A binder that lies along exposed helices has to cover small nonpolar patches while accommodating the charged and polar side chains between them. That is the problem posed by this site on the flagellar protein FliJ from Aeoliella.

The target sequence: MSTYRSEFEALHKLRTRARDAHLARVADALRADTALSEQLTALDVQAQESRQMQLRARGKTIDPRIIMDLERYELVLKTQAASIHQQQQAVREELQKRRQQLAEAEQQVRVIEKLDDRRRERFEQEQARIEQRTMDEIATQQFLRRQSEDTRAAHS

The starting design, a 64-residue minibinder with two main helices: MKKGLTKSELYRIEYKKKLKYNEKMAKVKRQAVKDGENPEFNSLLAKFHEKNAKLYKMLVSLFS

Backbone model:
């Protein structure tokens, strides 16, 4: 039986598992980037809440301690937003490194697949050549036998 | 000459410090709310520190 058998099955499986592991690491970095963006949005909401508290305080006889607290809070929010922007830069650098690692792992899978495809094509071409030669041999034998028979019948 | 820490190791150390600080401050501010000390403002601070702690926990894991 002439069936193509891949020499690369175990290696392909190993490389695919490595690729999938790198993909998971990329997904982790993307989730972190999303969480940082969501935190920036949350800081905006907290800043809006602080402004509402200031408006309520302005409508009354005001304890100076409340105003100082709200000013300190605004500084805390601004400081954290700046920190988050720096953290997002670090996460995006890590994301780029992980994406490059994924691309390299994907290339290694493609290389194995290409080698396997080339061997499959070579095997199939050889099987087709063998089959054609066998059929040609059969047809030649039948032609020669028939030609010999026709020659004898013409002389008889 | 000693090899220095990688950039990733430095980030992890920094984020662990920020995680610990924010967890501590969240507890302090929640206690202040419980004690009736400026409860509206200290509730805002507690929530702020809790959200920060959640973020830094994720970042520590990312750079491990």
């Amino acid at each position: 039986m002439s069936t193509y058998r891949s020499e690369f099955e175990a290696l392909h499986k190993l490389r695919t598992r490595a690729r999938d592991a790198h993909l998971a690491r990329v997904a982790d970095a993307l989730r972190a980037d999303t969480a940082l963006s969501e935190q920036l949005t949350a800081l905006d909401v907290q800043a809006q809440e602080s402004r509402q508290m200031q408006l309520r305080a302005r409508g009354k006889t005001i304890d100076p301690r409340i105003i100082m607290d709200l000013e300190r809070y605004e500084l805390v929010l601004k400081t954290q937003a700046a920190s988050i922007h720096q953290q997002q830069q670090a996460v995006r650098e890590e994301l780029q490194k992980r994406r490059q690692q994924l691309a390299e792992a994907e290339q290694q899978v493609r290389v194995i697949e290409k080698l396997d495809d080339r061997r499959r094509e070579r095997f199939e071409q050889e099987q087709a050549r063998i089959e054609q030669r066998t059929m040609d041999e059969i047809a030649t034998q039948q032609f020669l036998r028939r030609q010999s028979e026709d020659t004898r019948a013409a002389h008889s | 000459m000693k090899k220095g820490l990688t950039k990733s190791e430095l980030y992890r150390i920094e984020y662990k410090k920020k995680l610990k600080y924010n967890e501590k401050m969240a507890k302090v501010k929640r206690q202040a709310v419980k004690d009736g000390e400026n409860p509206e403002f200290n509730s805002l601070l507690a929530k702020f520190h809790e959200k920060n702690a959640k973020l830094y926990k994720m970042l520590v894991s990312l750079f491990s």

All structures and binding outcomes here are computer predictions, not laboratory measurements. Each round makes changes to the incumbent, the best binder so far, and is judged against it.

## Round 1

In the binder's second helix, L44 rests on target M53 and Y73, and M58 on target A32 and A35. What do L44W and M58Y do together?

They bring a large predicted loss. W44 keeps only Y73, Y58 merely grazes target R31, and packing is lost elsewhere too. The rings may fit poorly, but neither can be blamed alone.

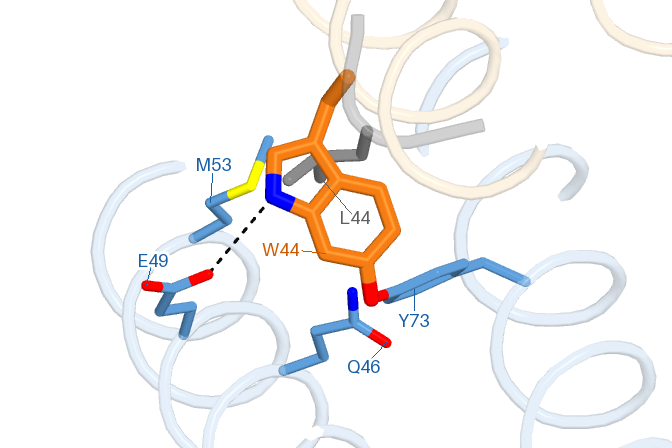
L44W near target M53 and Y73, with the old side chain gray, the new one orange and target residues blue. These views use one predicted model apiece and draw its polar contacts as dashes; a bond that most other predictions lack is treated as absent in the text.

## Round 2

Nearby, binder F41 lies against target D69 and Y73, and L45 against Y73. How does F41Y with L45M fare?

The pair gives a predicted gain and becomes the incumbent. Y41 keeps the same partners, while M45 also reaches target V76. Flexible methionine may cover this patch better, though the changes share the credit.

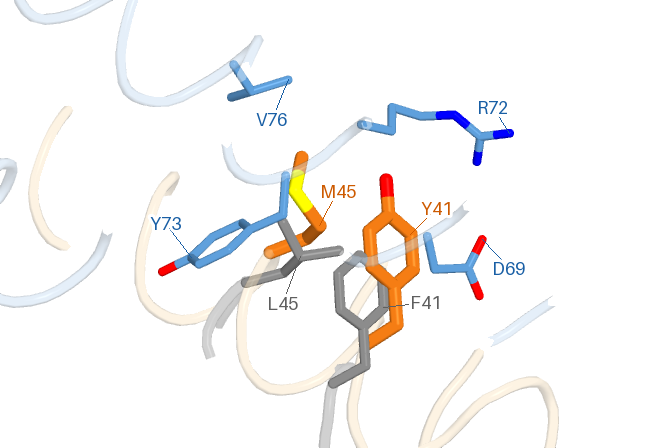
F41Y and L45M beside target D69, R72, Y73 and V76.

## Round 3

Binder F48, midway along the second helix, contacts target L43, V76, L77 and Q80. What follows from F48D?

A large loss is predicted. D48 hardly meets the target, and binder N52 loses its hydrogen bond to target Q80. A carboxylate among nonpolar groups probably sheds water without compensation.

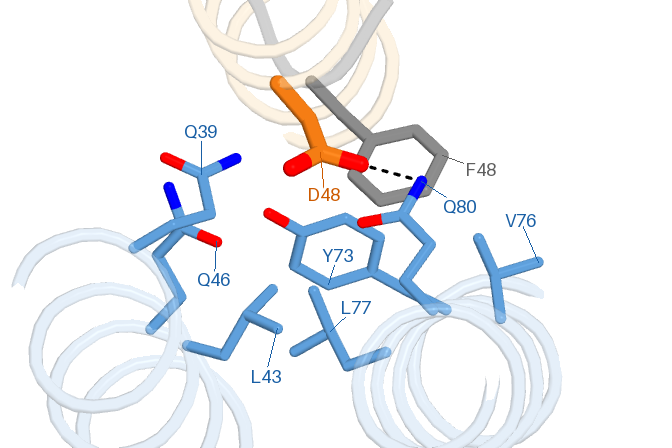
F48D among target L43, V76, L77 and Q80.

## Round 4

Farther along, binder L55 sits on target L36 and I84. What is the effect of L55Y?

The result is a predicted loss. Y55 leans on target Q39 instead, suggesting that the ring cannot settle where leucine does.

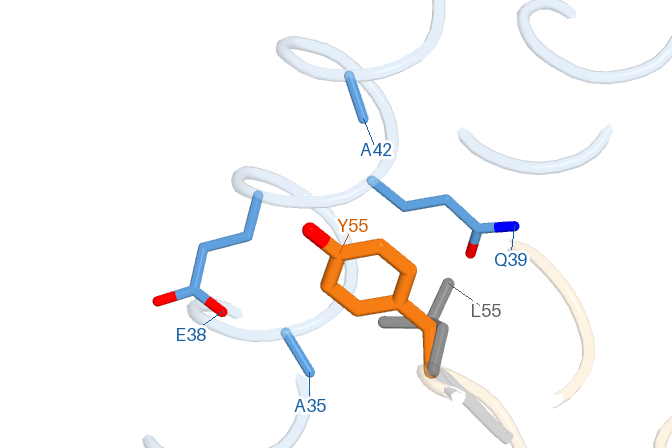
L55Y near target A35 and Q39, with the old binder laid onto the new pose.

## Round 5

Binder Y15, in the first helix, touches target Q87, and loop residue N38 hydrogen-bonds to target D69. E40 lies on target M53, and F48 on the patch around V76. What comes of Y15F, N38S, E40W and F48L?

Together they yield a predicted gain, and all are carried forward. F15 keeps Q87, W40 adds target L70, and S38 and L48 make only glancing contact. Tryptophan's broader nonpolar cover may help, but its contribution is not isolated.

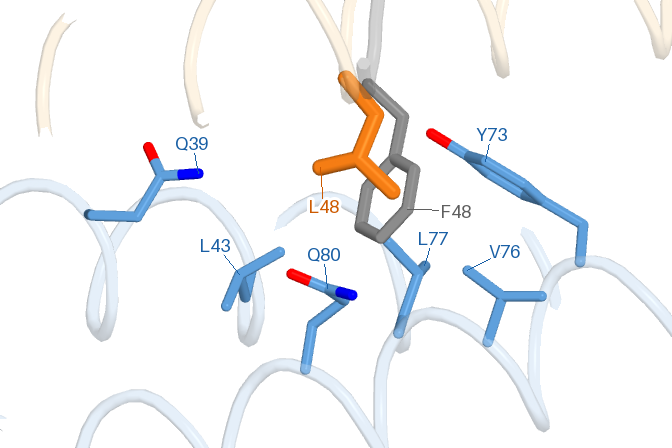
F48L with target L43, V76, L77 and Q80.

## Round 6

Binder K2, in the opening loop, has no lasting target contact. Does K2L matter?

The prediction is essentially unchanged, so the incumbent stays. L2 finds no partner either.

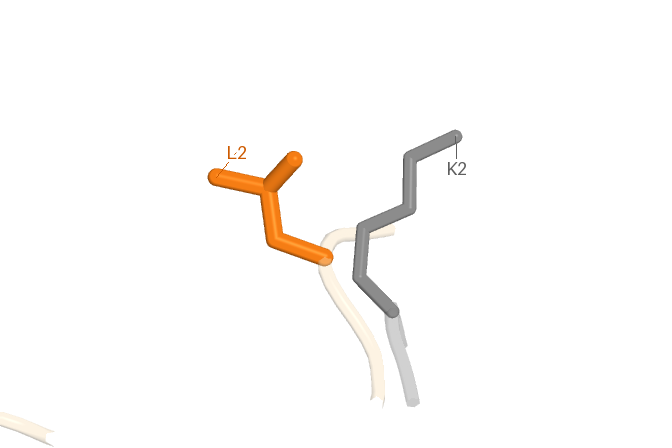
K2L, with no target residue close enough to draw.

## Round 7

Binder F15 rests on target Q87, while L48 skims target Q39, L43, V76 and Q80. How do F15M and L48I compare?

It is a predicted tie, and neither is kept. M15 retains Q87, and I48 settles against target Y73 and Q80. Both positions seem to accept several nonpolar shapes.

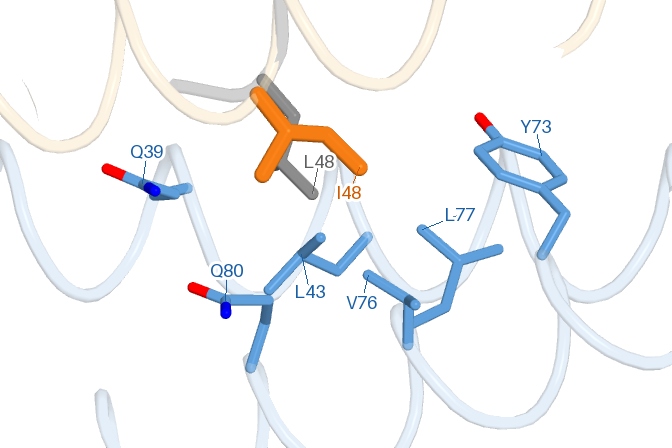
L48I near target Y73, V76 and Q80.

## Round 8

Binder Y11 touches target A90, W40 covers M53 and L70, L44 meets Y73, and F63 spans A90, V91 and E94. What happens with Y11P, W40F, L44P and F63Y?

The set is predicted to be neutral and is not adopted. P11 loses contact, F40 lies on target I66 and L70, P44 keeps Y73, and Y63 keeps only E94. Binder K7 also loses its salt bridge to target E93. The contacts do not explain this tolerance.

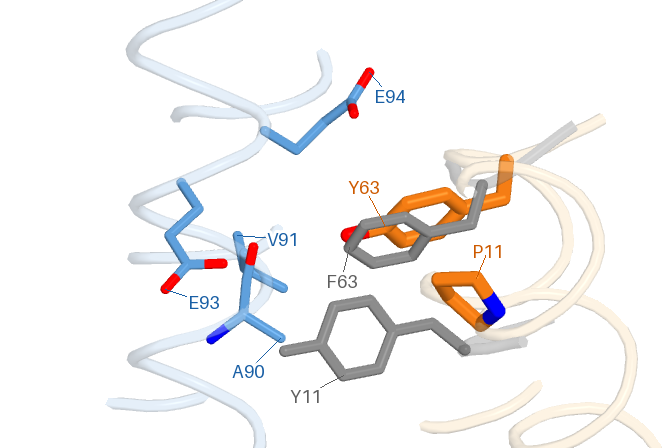
F63Y and Y11P near target A90, V91, E93 and E94.

## Round 9

Binder V28, in the first helix, makes no regular contact with the target. What about V28I?

There is no predicted gain or loss, and valine stays. The extra carbon likewise has no target surface to cover.

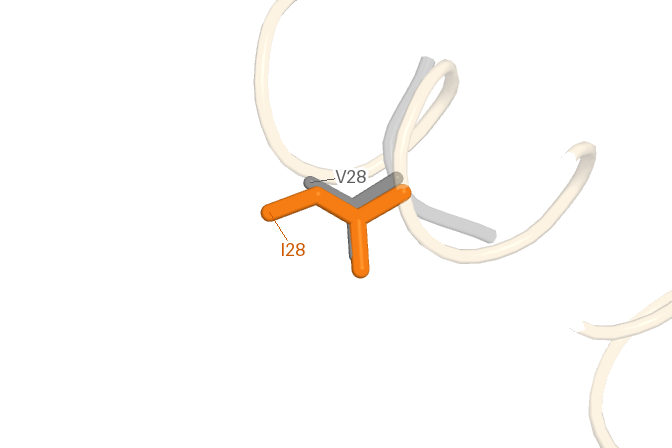
V28I, with no target residue within drawing range.

## Round 10

At the end of the second helix, binder F63 lies across target A90, V91 and E94. How does F63V turn out?

The predicted loss is large, and no reliable bound arrangement emerges. Valine is probably too short to replace a ring that anchors this end.

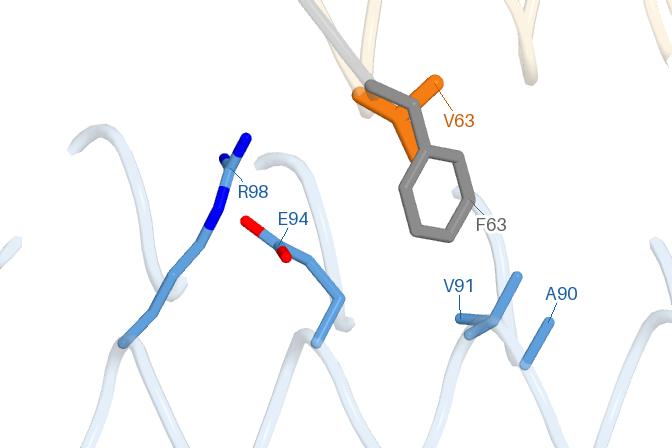
F63V near target A90, V91 and E94, with the variant laid onto the earlier design's pose.

## Round 11

Binder Y56, in the second helix, both presses against target Q87 and hydrogen-bonds to it. What does Y56N do?

A predicted gain makes this the new incumbent. N56 keeps the hydrogen bond without the packing. A compact amide may pair more easily with glutamine, though the contacts alone do not explain the gain.

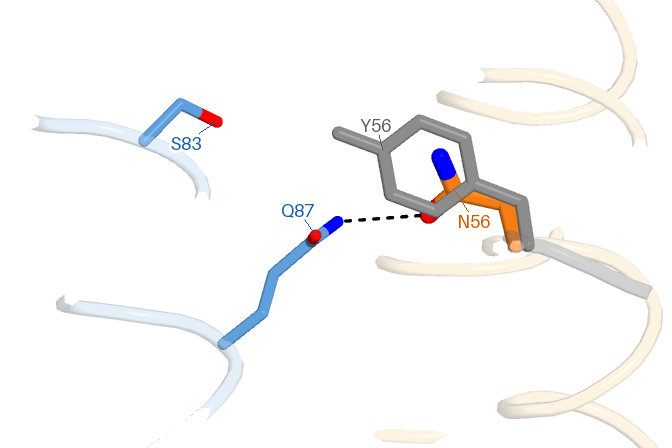
Y56N beside target S83 and Q87.

## Round 12

In the connecting loop, binder S38 brushes target D69 and R72. What is expected of S38R?

It comes out level in the prediction, and serine remains. R38 forms a salt bridge with D69 but approaches the positive R72, so attraction and repulsion may cancel.

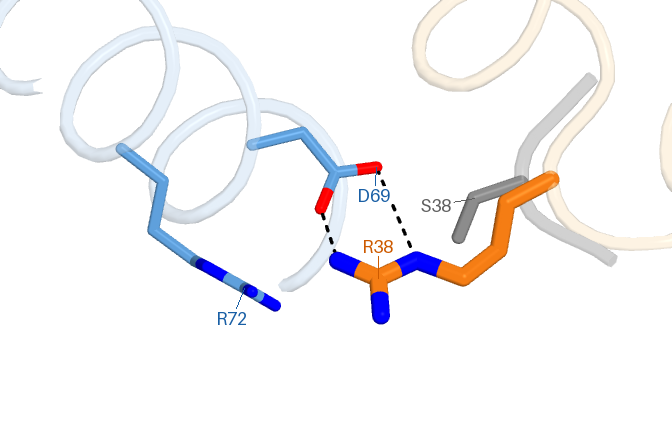
S38R with target D69 and R72.

## Round 13

Binder W40 now covers target M53, D69 and L70. Does W40F alter the picture?

Predicted binding holds steady, and the incumbent stands. F40 keeps only M53, so tryptophan's wider reach appears dispensable.

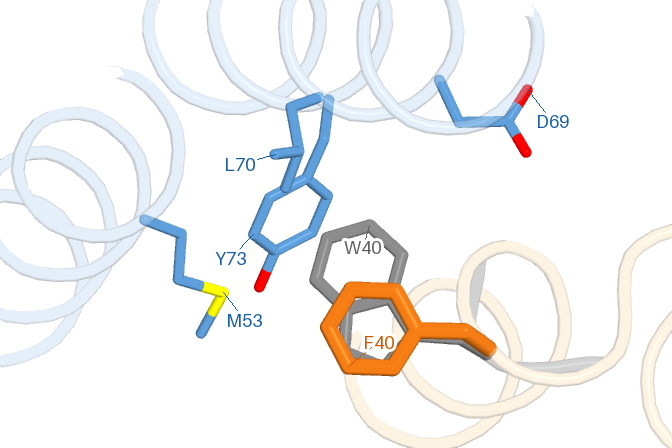
W40F near target M53, D69 and L70.

## Round 14

Binder Y41 contacts target D69, R72 and Y73, and L44 also touches Y73. Where do Y41F and L44G lead?

They lead to a predicted draw and are set aside. F41 keeps the same partners, while G44 scarcely reaches Y73. Neither the hydroxyl nor the leucine side chain seems essential.

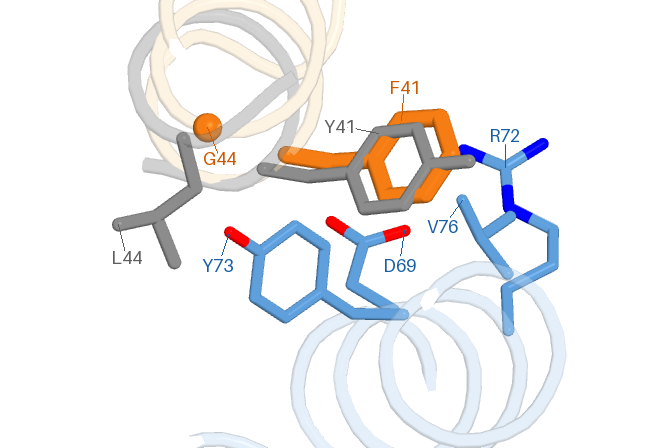
Y41F and L44G beside target D69, R72 and Y73.

## Round 15

Binder S38 skims target D69 and R72, L48 touches Q80, and K51 touches Q39. L62 sits among target D28, A29, V91 and R98, hydrogen-bonding to R98 through the backbone. What do S38E, L48R, K51T and L62Y produce?

The combination suffers a large predicted loss. E38 pairs with R72 but nears the like-charged D69, R48 lies against target L43, and T51 keeps Q39. Y62 retains the backbone bond but packs only against target D28 and A32. Charge at 48 and lost packing at 62 are plausible causes, neither tested alone.

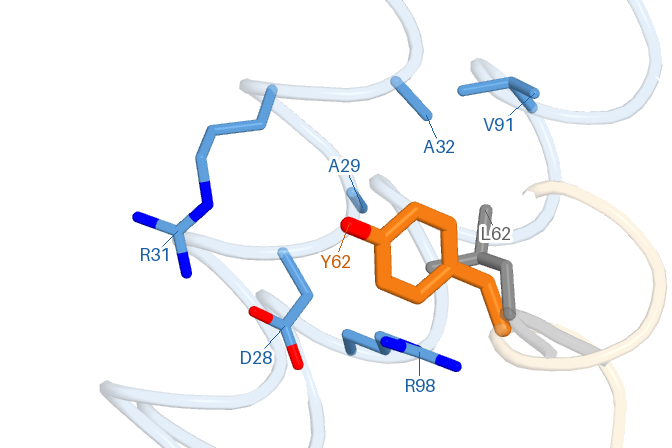
L62Y among target D28, A29, A32, V91 and R98.

## Round 16

Binder Y41 still lies on target D69, R72 and Y73. How does Y41H perform?

No clear difference is predicted, so tyrosine stays. H41 gives up R72 but keeps the others and hydrogen-bonds to the backbone of D69. A flat ring may be the main requirement.

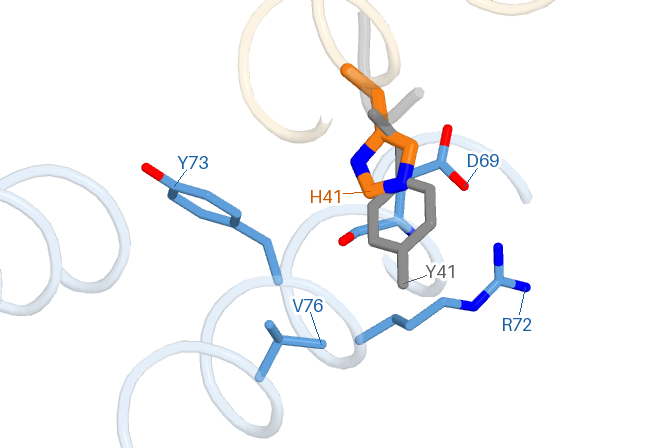
Y41H near target D69, R72 and Y73.

## Round 17

Binder N56 hydrogen-bonds to target Q87. What results from N56P?

This change brings a large predicted loss. P56 has no stable target contact. Proline cannot donate a hydrogen bond and may distort the helix here more than at 44, nearer its start.

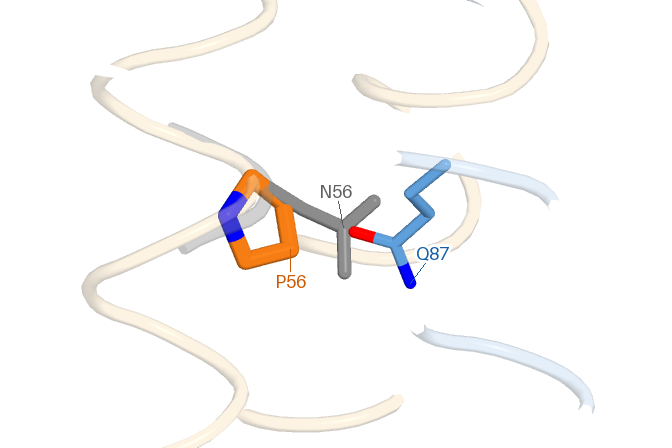
N56P beside target Q87.

## Round 18

Binder S38 remains loosely beside target D69 and R72. What does S38F offer?

The predicted effect is negligible, and it is not kept. F38 finds target R65, but contacts from this loop position seem to count for little.

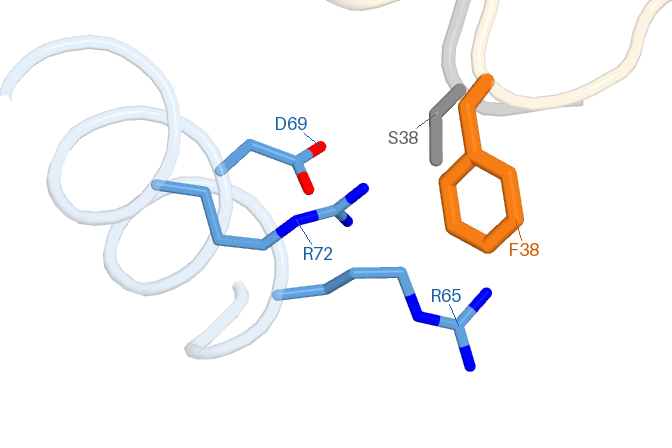
S38F near target R65, D69 and R72.

## Round 19

Binder F63 still spans target A90, V91 and E94. How does F63W compare?

The two are predicted to be about equal, leaving the incumbent in place. W63 keeps those partners and adds a hydrogen bond to E94, while binder L62 loses packing against target R98. A large ring appears sufficient.

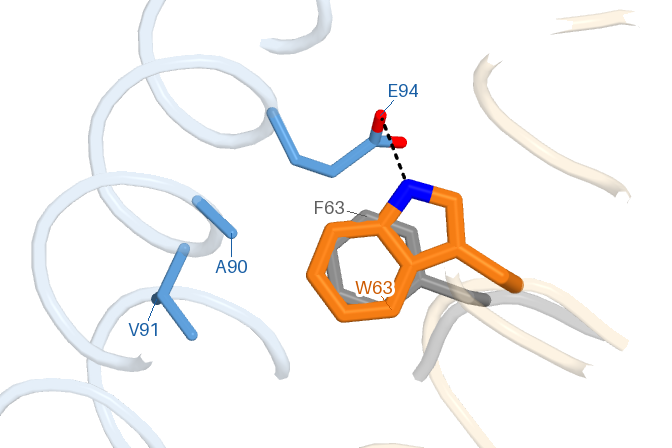
F63W against target A90, V91 and E94.

## What the target wants

The best design is the incumbent from round 11, carrying Y15F, N38S, E40W, F41Y, L45M, F48L and Y56N. It shows a large predicted gain over the start, with a confidently modelled interface.

Its sequence: MKKGLTKSELYRIEFKKKLKYNEKMAKVKRQAVKDGESPWYNSLMAKLHEKNAKLNKMLVSLFS

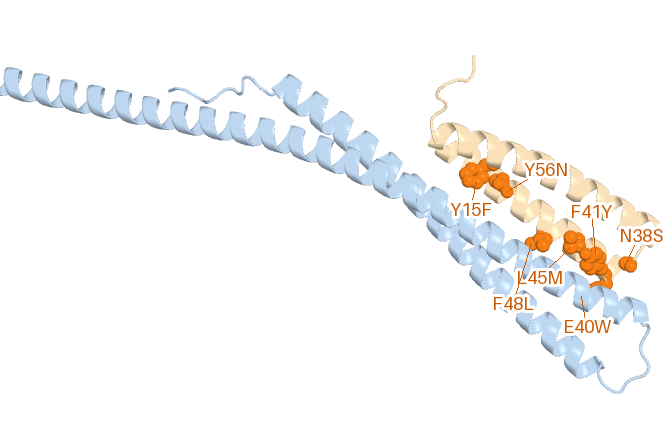
The final complex, with the target pale blue, the binder pale orange and side chains that differ from the start as orange spheres.

The predictions favor an interface carried mainly by the binder's second helix. They prefer an aromatic ring at 63, over target A90, V91 and E94, and a nonpolar residue such as leucine or isoleucine at 48, near target Q80. Leucine suits 55, against target L36, and asparagine suits 56, hydrogen-bonded to target Q87.

Rings at binder 40 and 41, with methionine at 45, cover the target from M53 to V76, and the exact rings seem flexible. Binder M58 and L62 are worth keeping, although their replacements were tried only in groups. Binder positions 2, 28 and 38 appear permissive.

The predictions argue against charge at 48, especially aspartate, and against tyrosine at 55, proline at 56 or a side chain as small as valine at 63.